# A helical minibinder against a UPF0033 domain

The target was a UPF0033 domain-containing protein from an unclassified Planctomycetota bacterium: MDVVRVDLRGVPCPLNLVKAKLAIEKIPVGDILEIDLDGGEPIRNLPVSLGRQGQEILETTKHENHFSLKVRRRL

The starting binder was a 75-residue miniprotein: SPEGQRVVRMIKRDFPAFENIAKNELGDDAEEAGKKIEAIYDKYMAKDVDDLTEDDFYDFLVEPTDVIVDYLKQQ

This is the structural model for those sequences.
Amino acid sequence: MDVVRVDLRGVPCPLNLVKAKLAIEKIPVGDILEIDLDGGEPIRNLPVSLGRQGQEILETTKHENHFSLKVRRRL
Amino acid sequence: SPEGQRVVRMIKRDFPAFENIAKNELGDDAEEAGKKIEAIYDKYMAKDVDDLTEDDFYDFLVEPTDVIVDYLKQQ
Repeated sequence: MDVVRVDLRGVPCPLNLVKAKLAIEKIPVGDILEIDLDGGEPIRNLPVSLGRQGQEILETTKHENHFSLKVRRRL
Repeated sequence: SPEGQRVVRMIKRDFPAFENIAKNELGDDAEEAGKKIEAIYDKYMAKDVDDLTEDDFYDFLVEPTDVIVDYLKQQ
């Protein structure tokens, strides 16, 4: 219950970055957001972009048809 | 350089996408946000192509995102 999830499958870059940042800012600093993403540009770019914004990238997980990204809010 | 040329192409691709996000999401704030996003774009396009790196692309992605998110948080 301490992990918030957001589904960004079907959301292309850069809109997915906007939506991810909004979702991160809704959870307390130190809490974890799990983000579902398409393969390709979304999973390649979003972890890099969020990490450059100062968030902590905990892990990426490959699923059968998509990826998930676990991020801890630091800012 | 080939890297700098790729970065220019990617920024030119994503700039109109950010402008469209601002138009679609920010209502009355869209014009003001769009001018800030254009100023960011102009800053990166003023750089020497040979000095642009993939890090600059990711920095570009963050800056217009922050503009848009800041407006959304104030609504």

The site was mostly helical. On the target, Cys13, Pro14, Leu15, Leu17, Val18 and Leu22 offered nonpolar surface, while Lys21, Glu25, Glu41, Asn45, Ser49, Arg52 and Gln53 offered charges and hydrogen bonds. The binder met them with helices 1 and 3.

None of these binders was made or assayed, so every structure and binding effect here is a prediction. At each step, swaps were made in the parent sequence, the best design so far, and judged against it.

## The nonpolar patch around target Pro14 and Leu22

Step 1 combined Ala17→Ile with Leu72→Met, and predicted binding was unchanged. Binder residue 17, in helix 1, still rested on target Pro14, and residue 72, in helix 3, still lay against target Leu22. Each nonpolar side chain had replaced another and kept its partner. The parent sequence stayed.

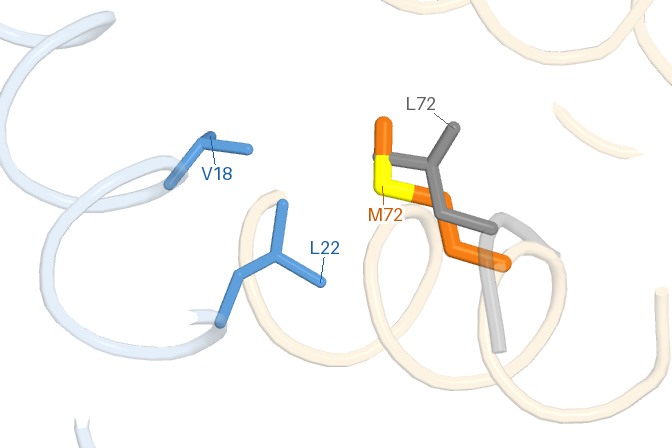
Leu72→Met near target Val18 and Leu22, with the old side chain gray, the new one orange and target residues blue. Here and below, any dashes link polar atoms that lie close in one sampled model; the text goes by what most predictions agree on, which may be fewer bonds.

Step 2, Phe18→Tyr and Val69→Pro, brought a large predicted loss. The tyrosine kept the contact with target Pro14. In helix 3, Val69 had touched target Val18, Lys21 and Leu22, and proline gave up Val18. Proline lacks the backbone hydrogen a helix needs, so it may have distorted this one, though the added hydroxyl at 18 could also have cost something.

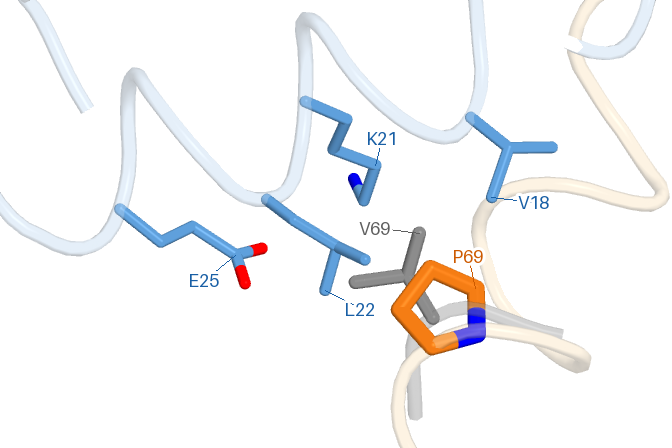
Val69→Pro facing target Val18, Lys21, Leu22 and Glu25.

In step 3, Ile21→Gln and Val69→Ala sharply reduced predicted binding. Ile21, in helix 1, had covered target Pro14 and Leu15, whereas glutamine reached only Leu15. The alanine lost target Val18. Both swaps probably left nonpolar surface less well covered, and a new salt bridge from binder Glu25 to target Lys19 did not make up the difference.

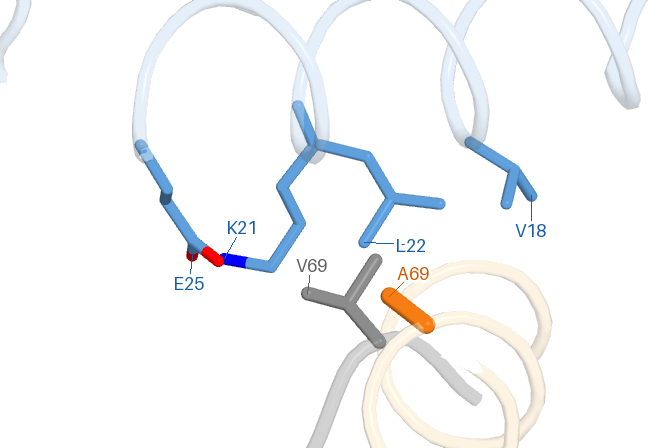
Val69→Ala facing target Val18, Lys21, Leu22 and Glu25.

## The target helix from Asn45 to Gln53

Step 4 made two swaps in helix 3, Tyr58→His and Val62→Ile, for a predicted gain. Histidine kept the tyrosine's packing against target Asn45, Val48 and Arg52, but hydrogen-bonded to Ser49 instead of Asn45. Valine had touched only target Gln53, while the longer isoleucine also reached Ser49 and Arg52. A compact polar ring beside a fuller aliphatic side chain seemed to suit this stretch, and the design became the parent sequence.

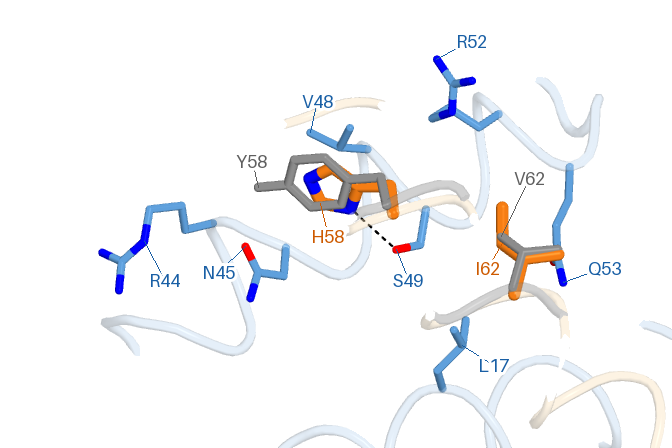
Tyr58→His and Val62→Ile along target Asn45, Val48, Ser49, Arg52 and Gln53.

## Around target Leu15 and Lys21

With Ile21→Pro and Asp66→Thr, step 5 gave a large predicted loss. Proline had no lasting contact where isoleucine had covered target Pro14 and Leu15. Asp66, in helix 3, had formed a salt bridge with target Lys21 and a hydrogen bond with Gln53, and the neutral threonine only grazed them. Either swap could have been costly.

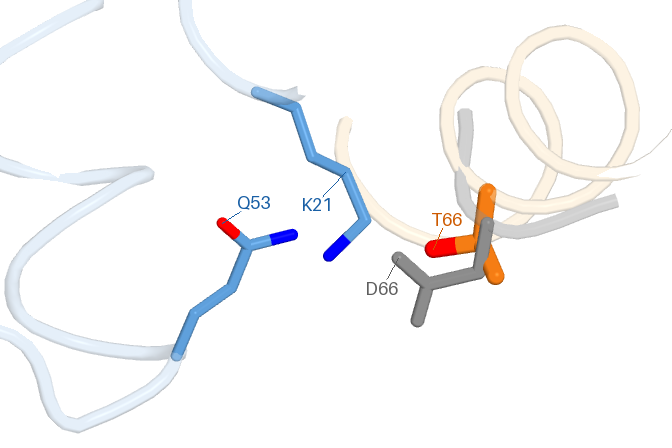
Asp66→Thr beside target Lys21 and Gln53.

Step 6 tried Ile21→Ala and Val69→Thr, and predicted binding was greatly reduced. Alanine lost target Pro14 and scarcely reached Leu15. Threonine, shaped much like valine, kept target Lys21 and Leu22 but brought a hydroxyl into a greasy contact. Lost bulk, added polarity or both may have been responsible.

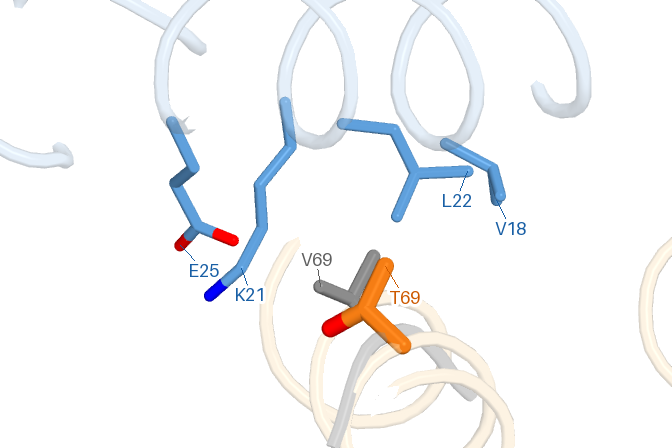
Val69→Thr facing target Val18, Lys21, Leu22 and Glu25.

## Around target Ser49

Step 7 paired Phe57→Ser with His58→Met and produced a predicted loss. Binder Phe57, in helix 3, had only brushed target Asn45, and serine made no stable contact. Methionine lay against target Val48, Ser49 and Arg52, but lost the histidine's packing on Asn45 and its hydrogen bond to Ser49. That bond may have mattered, as may the phenylalanine's bulk within the binder.

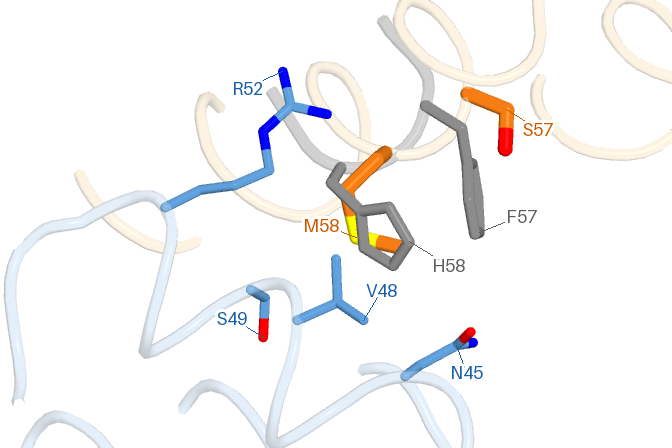
His58→Met and Phe57→Ser near target Asn45, Val48, Ser49 and Arg52.

Predicted binding was reduced in step 8, by Ile37→Leu and Ile62→Val. Binder residue 37, in helix 2, made no regular target contact in either form. Valine at 62 fell back to target Gln53 alone, giving up Ser49 and Arg52. This suggested that isoleucine's extra carbon was useful, although an effect of residue 37 on the fold could not be excluded.

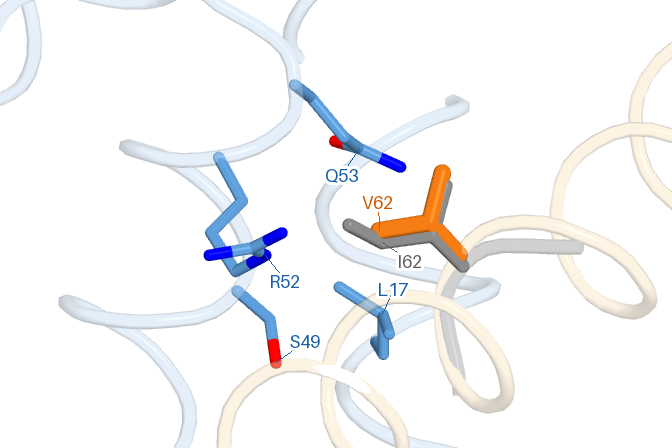
Ile62→Val near target Ser49, Arg52 and Gln53.

## Target Cys13, Glu41 and the neighboring helices

Step 9 introduced Asp14→His and Leu72→Ile, and predicted binding improved. Asp14, in helix 1, had placed a negative charge near target Glu41. Histidine instead hydrogen-bonded to Glu41 and packed against target Cys13, which binder Leu61 now touched too. Residue 72 kept target Leu22. Relief of the charge repulsion was the likelier explanation, though neither swap was tried alone. This became the parent sequence.

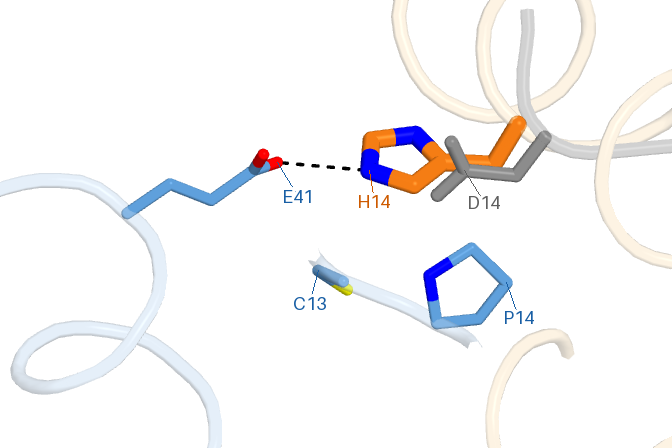
Asp14→His beside target Cys13, Pro14 and Glu41.

Ala17→Leu and Val69→Gly, in step 10, led to a predicted loss. Leucine met target Pro14 as alanine had. Glycine, which has no side chain and tends to loosen helices, lost target Leu22 and hardly met Lys21. Binder Lys73 also came close to the like-charged target Lys21. The bare spot at 69 was a plausible cause.

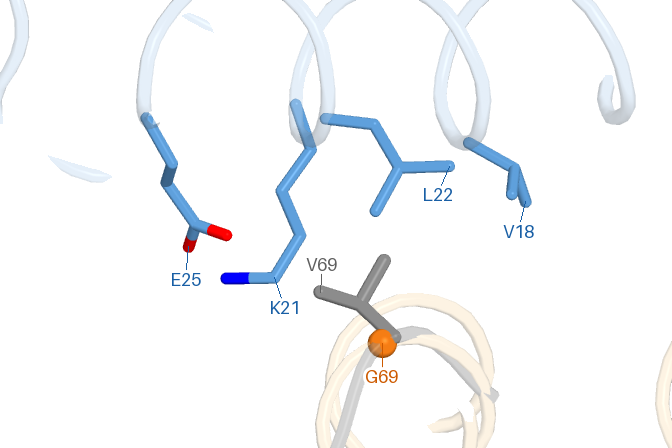
Val69→Gly facing target Val18, Lys21, Leu22 and Glu25.

Step 11, Phe18→Val with Ile62→Tyr, showed a large predicted loss. Valine still touched target Pro14. Tyrosine kept target Gln53 but traded Ser49 and Arg52 for Lys21, with which it made a hydrogen bond involving the backbone. Binder Asp66 lost its bond to Gln53. The ring may have been too large for the isoleucine's place, and shrinking residue 18 may have weakened the binder's own packing.

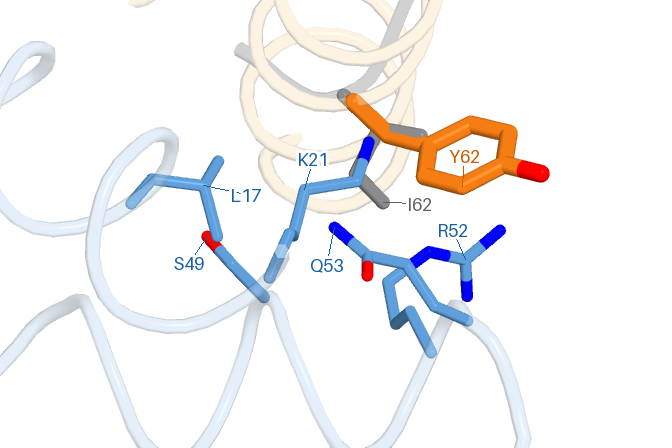
Ile62→Tyr among target Lys21, Ser49, Arg52 and Gln53.

## Outside the contact surface

Step 12 made Val7→Ile in helix 1 and Asp50→Asn in a loop, leaving predicted binding unchanged. Neither binder position held a target contact before or after, so these mild swaps apparently had little to disturb. The parent sequence was kept.

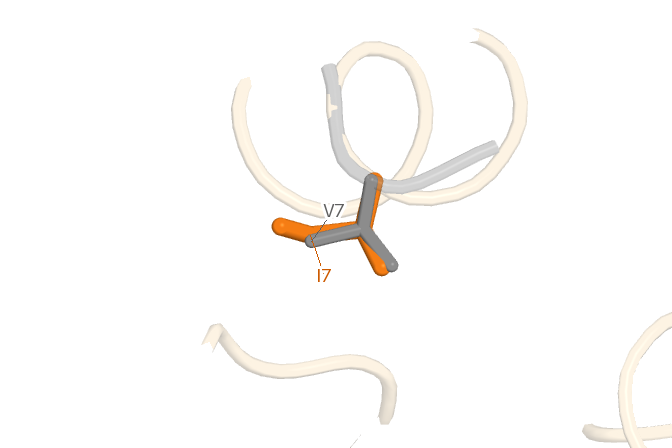
Val7→Ile, with no target residue close enough to be drawn.

## Helix 1 over target Pro14

In step 13, Ile21→Pro and Ile72→Phe caused a large predicted loss. Proline touched target Leu15 but not Pro14, while phenylalanine kept target Leu22. Farther off, binder His58 lost its bond to Ser49 and Leu61 left Cys13. A proline in helix 1 may have shifted how the whole binder sat, though the bulkier residue 72 could have contributed.

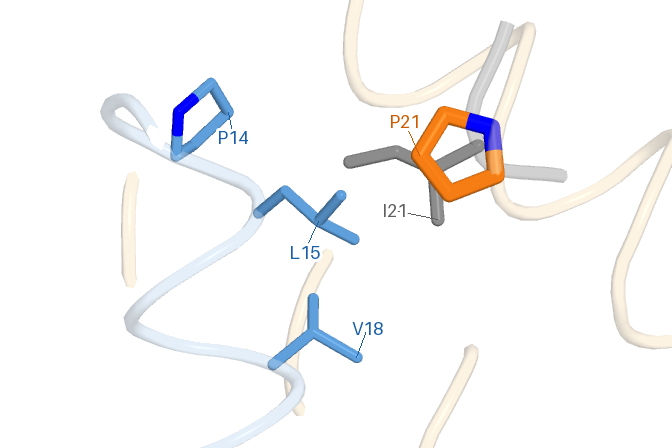
Ile21→Pro near target Pro14, Leu15 and Val18.

Step 14 combined Ala17→Asn and Phe57→Met, and predicted binding was reduced. Asparagine still lay against target Pro14, and residue 57 remained at the fringe near target Asn45. Binder His58 lost its hydrogen bond to Ser49. A polar amide may have suited the proline ring poorly, but the swapped residues' own contacts did little to explain the result.

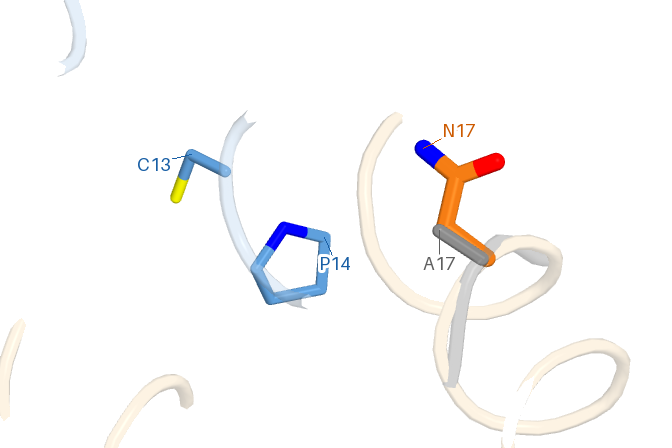
Ala17→Asn beside target Cys13 and Pro14.

## The charges at target Glu25, Glu41 and Arg52

Arg13→Gln and Asp55→Pro, in step 15, made no clear difference to predicted binding. In helix 1, residue 13 lost its salt bridge to target Glu41. In helix 3, residue 55 lost its bridge to target Arg52 and barely reached it. Exposed ion pairs often add little, since water competes for them, and proline is usually easier to accommodate near the start of a helix, as here. The parent sequence stayed.

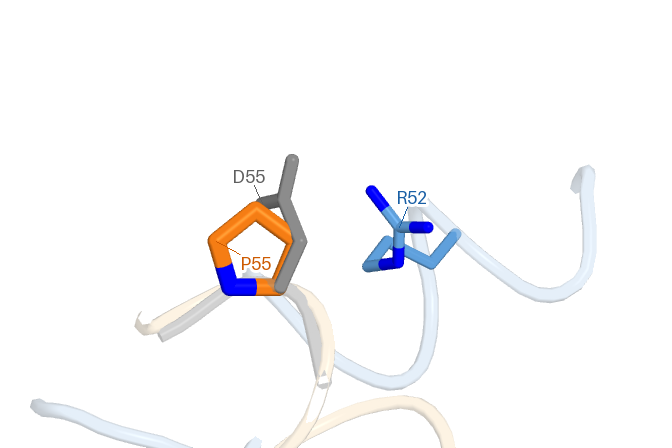
Asp55→Pro beside target Arg52.

Step 16 tried Arg13→Phe and Lys73→Gln, with neither a predicted gain nor a loss. Phenylalanine gave up the bridge to target Glu41 and found no other partner. Near the end of helix 3, glutamine turned the lysine's salt bridge with target Glu25 into a hydrogen bond. Neither positive charge appeared essential, and the parent sequence again stood.

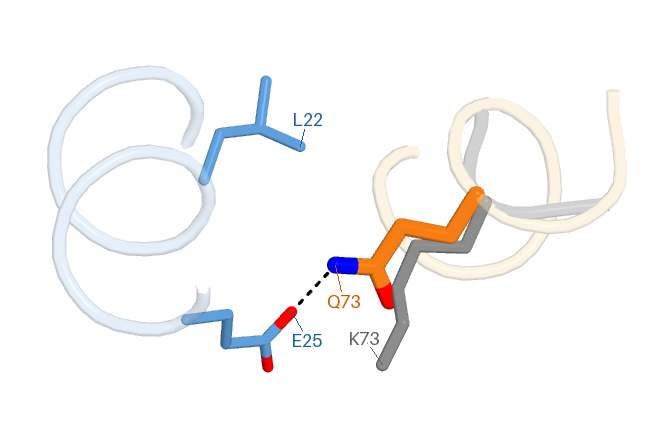
Lys73→Gln near target Leu22 and Glu25.

Step 17 paired Phe18→Gly with Asp59→Val, and predicted binding was strongly reduced. Glycine lost the contact with target Pro14, and valine, in helix 3, could not keep the aspartate's salt bridge to target Arg52. Binder Asp55, His58 and Leu61 also lost contacts. Removing the ring may have undermined helix 1, but its share could not be separated from that of the lost charge.

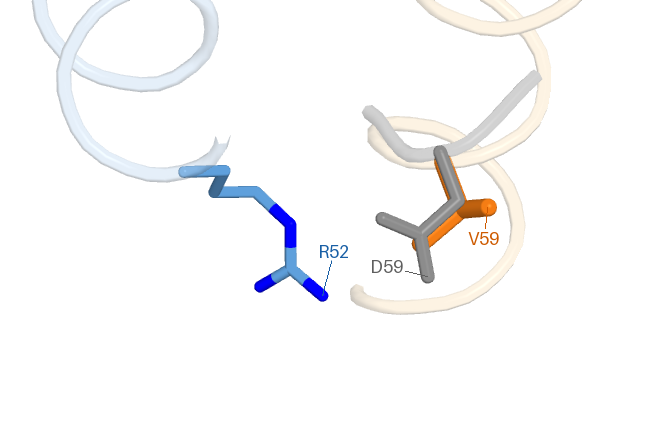
Asp59→Val beside target Arg52.

## The interface as a whole

The best design came from step 9, with a confidently modelled interface and improved predicted binding over the start. It carried Tyr58→His, Val62→Ile, Asp14→His and Leu72→Ile: SPEGQRVVRMIKRHFPAFENIAKNELGDDAEEAGKKIEAIYDKYMAKDVDDLTEDDFHDFLIEPTDVIVDYIKQQ

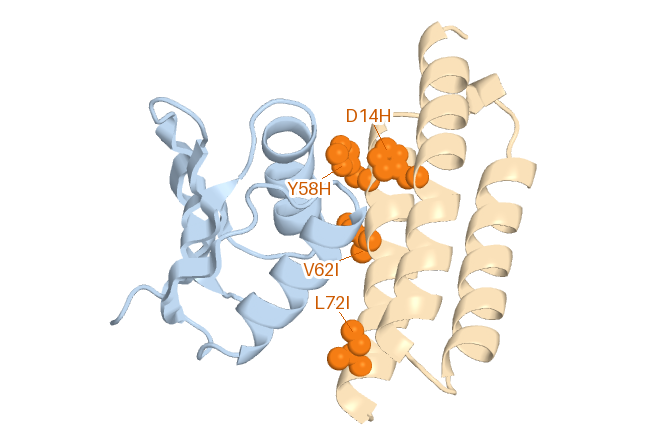
The whole final complex, with the target pale blue, the binder pale orange and side chains that differ from the start as orange spheres.

So what did this target want? Swaps always came in pairs, so each preference was an inference. The predictions favored nonpolar cover for the target's greasy patch: binder Phe18 and Ile21 over Pro14 and Leu15, Val69 against Lys21 and Leu22, and an aliphatic residue at 72. Every design that replaced residue 18, 21 or 69 showed a predicted loss.

Along the target helix bearing Ser49, they favored a hydrogen-bonding histidine at binder position 58, next to a retained Phe57, and isoleucine rather than valine or tyrosine at 62. Near target Glu41, they favored histidine over an acid at 14. The acids at 59 and 66, facing target Arg52 and Lys21, seemed worth keeping, whereas the charges at 13, 55 and 73 looked dispensable.

The predictions argued against proline or glycine within the contacting helices at 18, 21 and 69, against small or polar side chains over the nonpolar patch, and against a negative charge facing target Glu41.